A nanobody against ferritin, side chain by side chain

Our starting design is a nanobody that sits against a largely helical face of ferritin, the iron-storage protein. Every structure and binding effect we discuss is inferred by computation, not observed in an experiment.

Here is the target: MKMSEDLEVGFGRQITREFGSAMLYRQLAIELELRDLPGMASWMRAHATEELGHADRLIAHLVARGNHPLIGDITVPSIKADNVTELFEIALEAEQEISEAIRELYRLAEEQGDIDSRPTIDWFISEQIEEEDTVGEIVGRLRMVEEDGSGLLRIDAELASSGA

And here is the starting binder: QVQLQESGGGLVQAGGSLRLSCAASGRTIGIIEMGWYRQAPGKERELVATITDDGDTNYADSVRGRFTIARDNAKNTVYLQMNSLNPEDTAVYYCNAERRGFILPENTDYWGQGTQVTVSS

In silico complex, binder last:
């Protein structure tokens, strides 16, 4: 059963945001590689791949419903960060923006009476809780070390083994 | 989700000086510009001064040379030093922060509650 045109547009915008998130994580990986933190960079690349999976999950829902998903324009923002902690704070902010957009999509689906979207949107709500928690913990640990080189190298090693 | 806290307003004699402060808190990553606007009784809110995260400044013609804006990025705080004040500078001064999203494409403006500046003749 096809969803409404308004909800279809909402899902299409969300698909575009998930791809944008993947590109942001790839840019953050570049920034970390240039800072000689390959474990952190590897973690960012792995997370970018997960975001592609998020986009695919949304696409699959629309196609299964007989709708036509459309990918819109994607702009990768310029990354301005003074230090390593700020790179991860950018990732956390991006996750929070995605979480807000998922909540808006949920409200739109409710307004349209679209029950069949509930399992998909619920999955994303739960996923975003875990995403924010995971990135937030890394940010908290980075704040703790205050850009100390040995602390950064320790976290780099930990993220290399968790992402590898 | 950015909160702006202004301080430093008050009453001052013509020719005097005053320094305004505005501290940003909350989700401050992504703030690209901060600044000050003012609204005098019976007038529209107007730009006073802005400063970007790169330090580029912009001033209204009416305050150029008398007012100086500065930003402490580490504290997410912007300052407005107001010198050679005249009664026409009397207004409510509002702090503004412009935040650019990393995923969502639109810029969002945040505003403080305003602080009164009164210049007596």
């Amino acid at each position: 059963m096809k969803m409404s045109e308004d909800l279809e547009v909402g899902f299409g915008r969300q698909i575009t945001r998930e791809f944008g998130s993947a590109m942001l994580y790839r840019q953050l990986a570049i920034e970390l590689e240039l800072r000689d933190l390959p474990g952190m960079a590897s973690w960012m690349r792995a997370h970018a791949t997960e975001e592609l999976g998020h986009a695919d999950r949304l696409i699959a829902h629309l196609v299964a419903r007989g709708n036509h998903p459309l990918i819109g324009d994607i702009t990768v923002p310029s990354i301005k960060a003074d230090n390593v902690t700020e790179l991860f704070e950018i990732a956390l902010e991006a996750e929070q923006e995605i979480s807000e957009a998922i909540r808006e999509l949920y409200r739109l689906a409710e307004e349209q009476g679209d029950i069949d979207s509930r399992p998909t949107i619920d999955w994303f709500i739960s996923e975003q809780i875990e995403e924010e928690d995971t990135v937030g913990e890394i940010v908290g640990r980075l704040r703790m070390v205050e850009e100390d080189g040995s602390g950064l190298l320790r976290i780099d090693a930990e993220l290399a083994s968790s992402g590898a | 989700q950015v909160q702006l806290q202004e301080s430093g307003g008050g009453l001052v004699q013509a020719g005097g000086s005053l320094r305004l402060s505005c501290a940003a808190s909350g989700r401050t990553i992504g703030i690209i510009e901060m600044g000050w606007y003012r609204q005098a009784p019976g007038k529209e809110r107007e730009l006073v001064a802005t400063i970007t995260d790169d330090g580029d400044t912009n001033y209204a013609d009416s305050v150029r040379g008398r007012f100086t804006i500065a930003r402490d990025n580490a504290k997410n705080t912007v300052y407005l030093q107001m010198n050679s004040l005249n009664p026409e500078d009397t207004a409510v001064y509002y702090c503004n922060a412009e935040r650019r999203g990393f995923i969502l494409p639109e810029n969002t403006d945040y505003w403080g509650q305003g602080t009164q500046v009164t210049v007596s003749s």

We number sequentially along each chain, without an antibody scheme. In the binder's CDR3 loop, Phe102, Ile103 and Leu104 lie against ferritin, their backbone hydrogen bonding to its Glu97, while Arg99 forms salt bridges with target Glu93 and Glu97. In CDR1, Arg27 pairs with target Glu93 and Glu100, and Ile29 rests on target Ile90 and Glu93. In CDR2, Asp53 and Asp54 pair with target Lys80. This design is our first incumbent, the best so far, and each variant is built on the incumbent of the moment.

Introduced into the incumbent, aspartate in place of Gly101 and valine in place of Leu104 produce a large predicted loss in binding. Glycine grazed target Glu97, and leucine lay against target Arg17 and Glu97. The variant cannot be placed reliably. Repulsion between aspartate and Glu97 is plausible, but neither replacement is isolated.

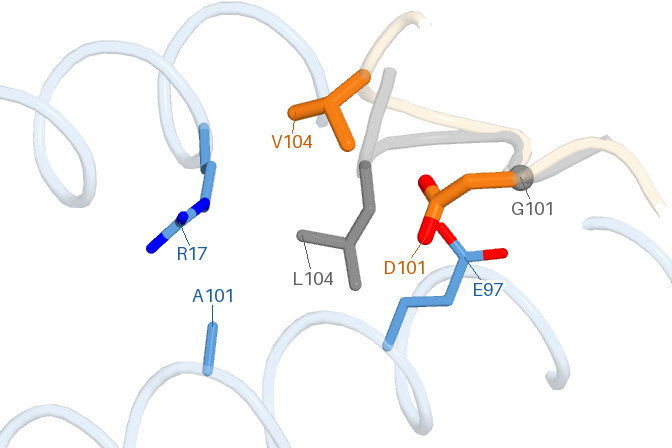
Aspartate for Gly101 and valine for Leu104 are overlaid on the earlier pose near target Arg17 and Glu97, with old side chains gray, new ones orange and target residues blue. The close-ups each come from a single predicted structure, whose polar contacts are dashed; the text counts only contacts that most of the models share.

Should serine in place of Asp53 and glycine in place of Asp54 be adopted, we expect ferritin to be held about as tightly. Their salt bridges to target Lys80 dwindle to glancing contact, which suggests these charges contribute little. The incumbent stays.

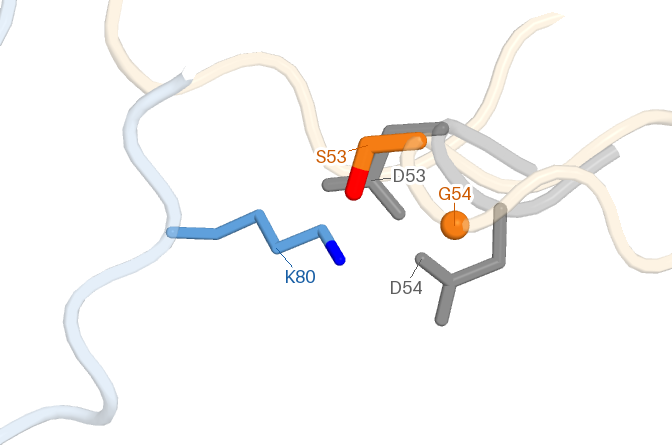
Serine replaces Asp53 and glycine replaces Asp54 beside target Lys80.

Carrying glutamine in place of Arg27 and alanine in place of Phe102, the modelled complex appears far less stable, with no dependable pose. We have removed both the charge that paired with ferritin's glutamates and the ring that covered its Pro77, Ile90 and Glu93. Either loss could matter.

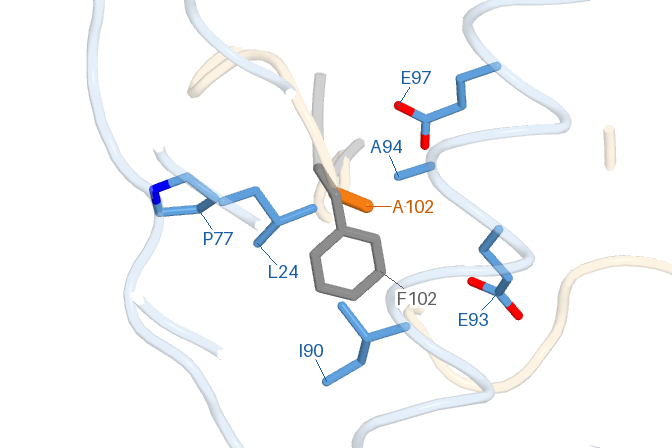
Alanine replaces Phe102 near target Pro77, Ile90 and Glu93.

The variant with tryptophan in place of Arg27 should, by prediction, bind far less tightly than the incumbent. A neutral ring cannot keep arginine's salt bridges to target Glu93 and Glu100. The starting loop may depend on them, but we have no trustworthy pose to check.

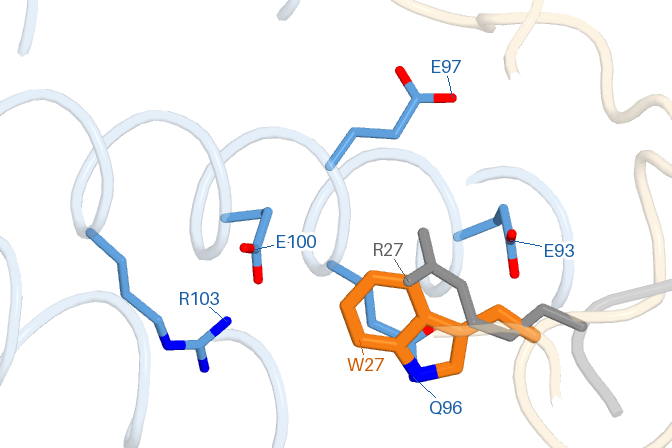
Tryptophan replaces Arg27 near target Glu93, Gln96 and Glu100.

When we introduce serine in place of both Asp56 and Gly101, the computed complex is weaker. Position 56, in CDR2, makes no lasting contact either way. Ser101 gains a hydrogen bond to target Glu97, yet Arg27 loses its salt bridge to target Glu100, as does Asp54 to target Lys80. Perhaps the binder shifts to accommodate serine.

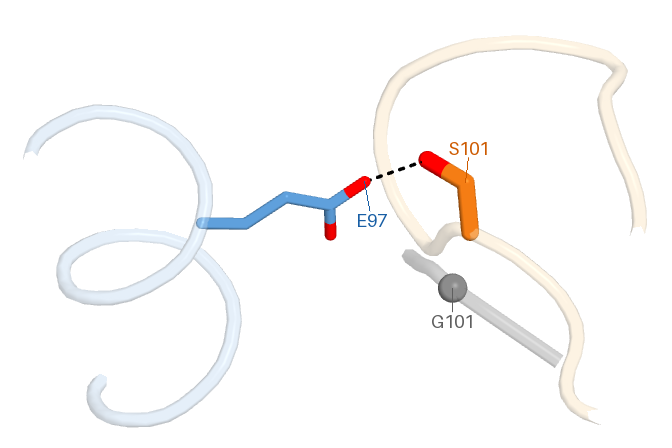
Serine replaces Gly101 beside target Glu97.

In the binder's CDR3, leucine in place of Phe102 is predicted to weaken binding. Leucine still meets target Ile90 and Glu93 but misses Pro77, and the binder's Leu104 lets go of target Glu97. The broader aromatic ring probably fills this patch better and steadies its neighbours.

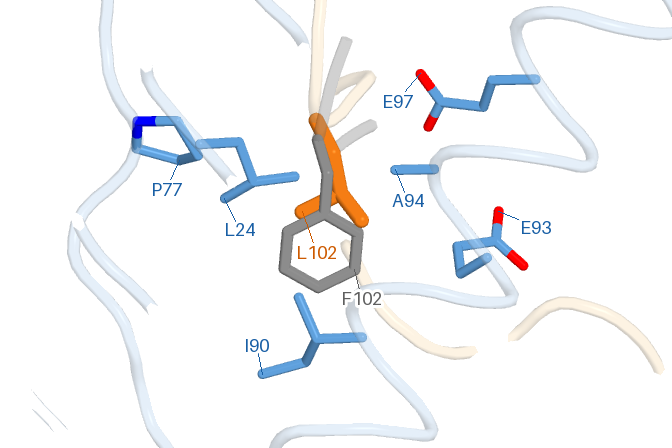
Leucine replaces Phe102 among target Pro77, Ile90 and Glu93.

Introduced into the incumbent, methionine in place of Ile103 produces essentially no change in predicted binding. The flexible chain keeps isoleucine's contacts with target Arg17, Ser21, Leu24, Ala94 and Ile98, and also reaches Gly20 and Pro77. Touching more surface brings no evident benefit, so isoleucine stays.

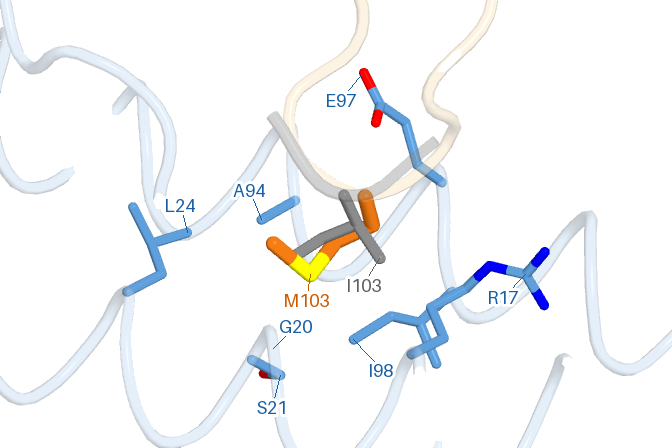
Methionine replaces Ile103 among target Arg17, Ser21, Leu24 and Ile98.

Should tyrosine in place of Phe102 and proline in place of Leu104 be adopted, we expect ferritin to be held far more weakly. No reliable pose emerges. Proline lacks the amide hydrogen that leucine may donate to target Glu97, and tyrosine brings a hydroxyl toward the nonpolar target Pro77 and Ile90. We cannot separate these effects.

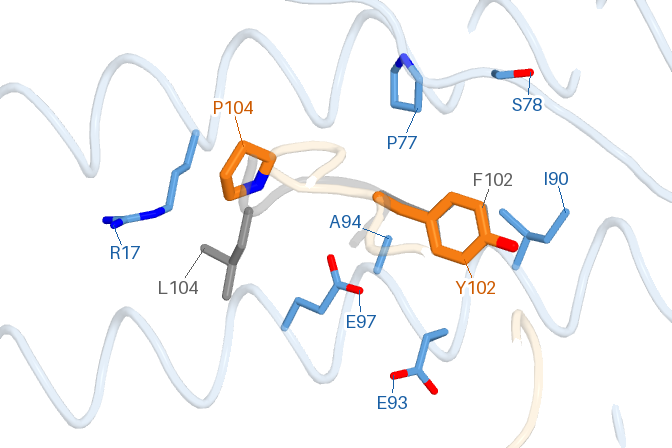
Tyrosine replaces Phe102 and proline replaces Leu104 near target Arg17, Pro77, Ile90 and Glu97.

Carrying histidine in place of Ile29, the modelled complex appears more stable than the incumbent. Histidine keeps contact with target Ile90 and Glu93, extends to Glu86 and hydrogen bonds to Glu89. The binder's backbone at 28 and 29 now bonds to target Glu93, while Arg27 gives up its salt bridge there. A polar ring seems to suit this acidic stretch, and this variant becomes the incumbent.

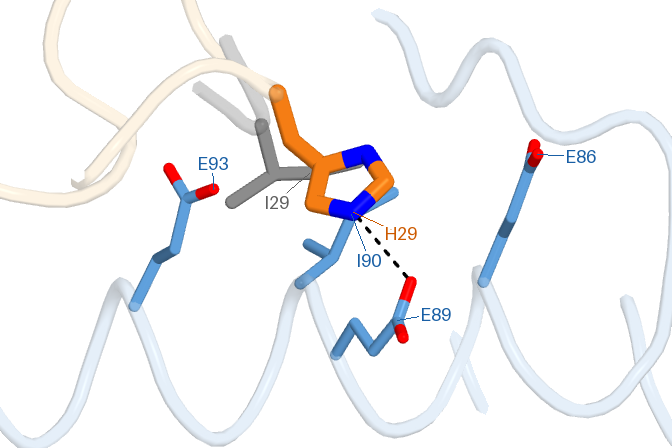
Histidine replaces Ile29 beside target Glu86, Glu89, Ile90 and Glu93.

The variant with serine in place of Gly101, now on its own, is expected to bind less tightly. Serine again hydrogen bonds to target Glu97, but the binder's Phe102 loses its backbone bond to that residue and its contact with target Glu93. In this setting, the new bond may come at a neighbour's expense.

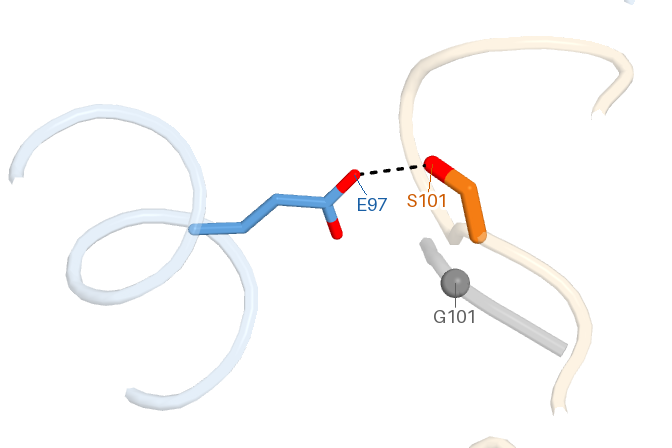
Serine stands in for Gly101 next to target Glu97.

When we introduce isoleucine in place of Arg27 and threonine in place of Ile103, the computed complex is weaker. Position 27 loses target Gln96 and the salt bridge to Glu100. The smaller, polar threonine adds a hydrogen bond to target Glu97 but no longer reaches Leu24. Either replacement could be responsible.

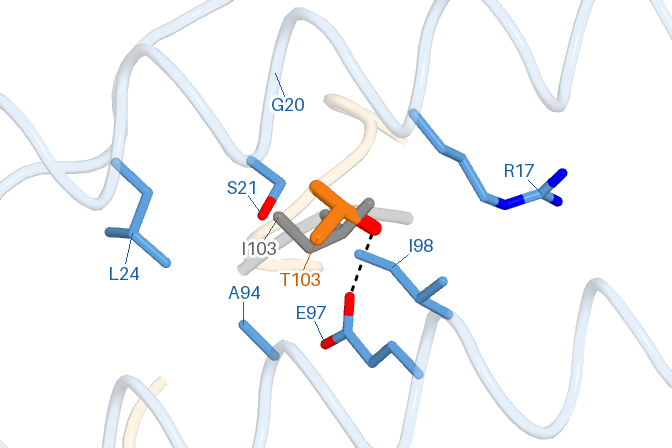
Threonine replaces Ile103 near target Arg17, Leu24 and Glu97.

Across the binder's CDR1 and CDR3, phenylalanine in place of Thr28 and tyrosine in place of Leu104 leave predicted binding about as it is. Position 28 still bonds to target Glu93 through its backbone, so its side chain may matter little. Tyrosine preserves leucine's contacts and adds a hydrogen bond to the backbone of target Ala101. Neither is kept.

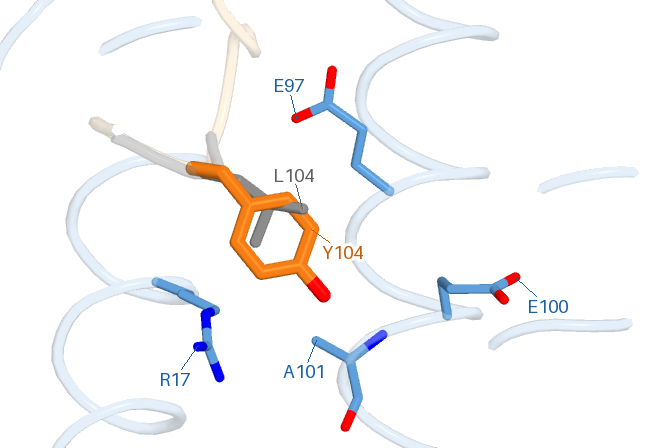
Tyrosine replaces Leu104 near target Arg17, Glu97 and Ala101.

Introduced into the incumbent, tryptophan in place of Arg27 and isoleucine in place of Thr28 produce a predicted gain in binding. Tryptophan forgoes the salt bridge to target Glu100, lies along Glu93, Gln96 and Glu97, and hydrogen bonds to Gln96. Ile28 keeps the backbone bond to target Glu93, and the binder's Gly30 joins in. Recall how badly tryptophan fared earlier. With His29 present, the loop may need arginine less, although Ile28 could also contribute. Both replacements go forward.

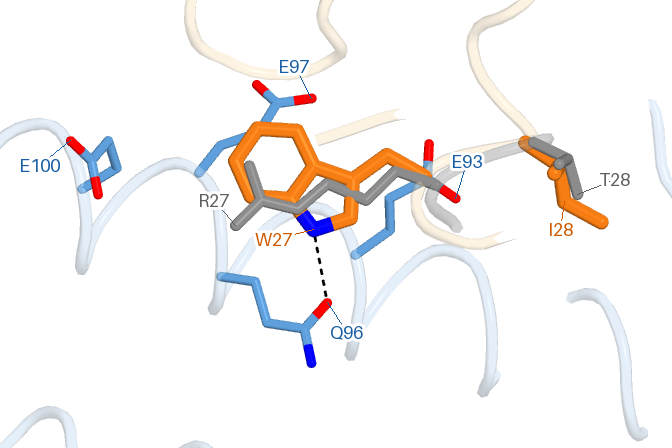
Tryptophan replaces Arg27 and isoleucine replaces Thr28 near target Glu93, Gln96, Glu97 and Glu100.

Should serine in place of Gly101 and valine in place of Ile103 be adopted, we expect ferritin to be held more tightly. Serine hydrogen bonds to target Glu97, while binder positions 103 and 104 lose their backbone bonds to it. Valine leaves target Ala94 but stays against Arg17, Ser21, Glu97 and Ile98. These contacts do not readily explain the gain. The smaller valine, or the altered CDR1, may help accommodate serine. This pair enters the incumbent.

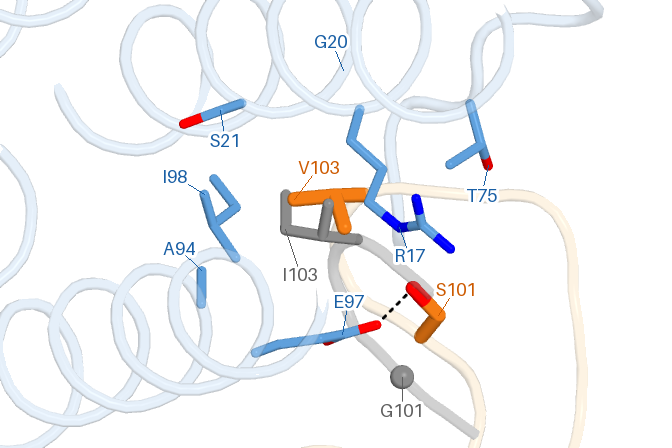
Serine replaces Gly101 and valine replaces Ile103 near target Arg17, Ser21, Glu97 and Ile98.

Carrying aspartate in place of Glu106, the modelled complex appears about as stable as the incumbent. Either acid at this CDR3 position forms a salt bridge with target Arg13, so the shorter reach apparently suffices. Glutamate stays.

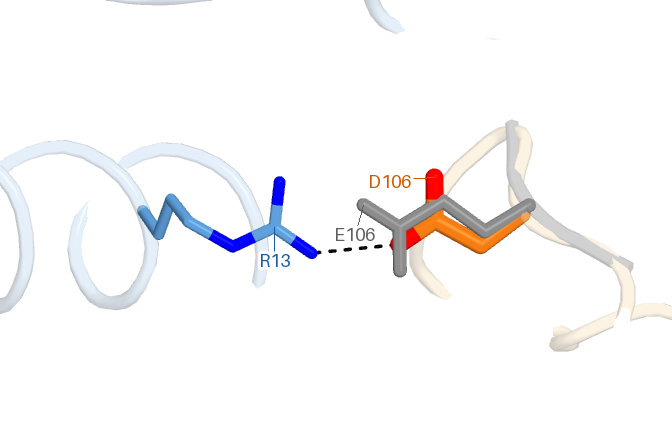
Aspartate replaces Glu106 beside target Arg13.

The variant with glycine in place of both Asp54 and Pro105 is predicted to bind about as well as the incumbent. Position 54 loses its salt bridge to target Lys80, and position 105 leaves target Asp73, merely brushing Thr75. Both old contacts look dispensable, and the incumbent is unchanged.

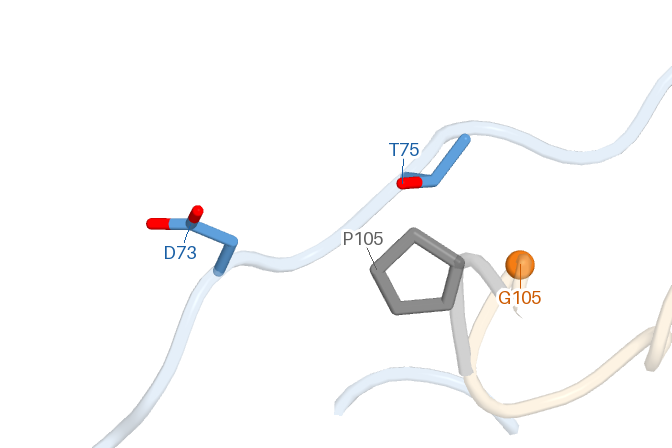
Glycine replaces Pro105 near target Asp73 and Thr75.

Our best design overall therefore carries Trp27, Ile28, His29, Ser101 and Val103. Its interface is modelled with confidence, and it is predicted to bind far better than the start.

Here is its sequence: QVQLQESGGGLVQAGGSLRLSCAASGWIHGIIEMGWYRQAPGKERELVATITDDGDTNYADSVRGRFTIARDNAKNTVYLQMNSLNPEDTAVYYCNAERRSFVLPENTDYWGQGTQVTVSS

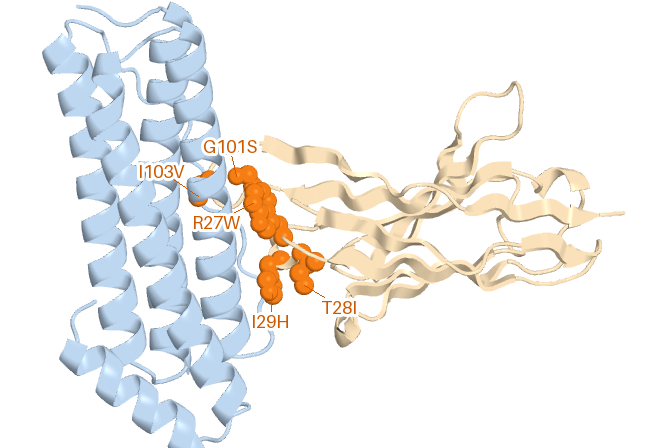
The whole final complex shows ferritin in pale blue and the binder in pale orange, with side chains that differ from the start as orange spheres.

So what does this target want? In CDR1, the predictions favor histidine at 29 against ferritin's acidic helix, with the loop's backbone bonding to target Glu93. They favor tryptophan at 27 in the company of His29 and Ile28, but not alone in the starting loop.

In CDR3, they favor phenylalanine at 102 over target Pro77 and Ile90, a nonpolar side chain at 103, and leucine or possibly tyrosine at 104 against target Arg17. Serine at 101 comes out ahead only alongside Val103 and the revised CDR1. The binder's Arg99 keeps its salt bridges, though it is never varied. Either acid serves at 106, and the CDR2 charges appear optional.

The predictions argue against shrinking Phe102 and, less certainly because these replacements come paired, against aspartate at 101, threonine at 103, and valine or proline at 104. They favor judging each side chain together with its neighbours, since the same replacement can accompany a loss in one setting and a gain in another.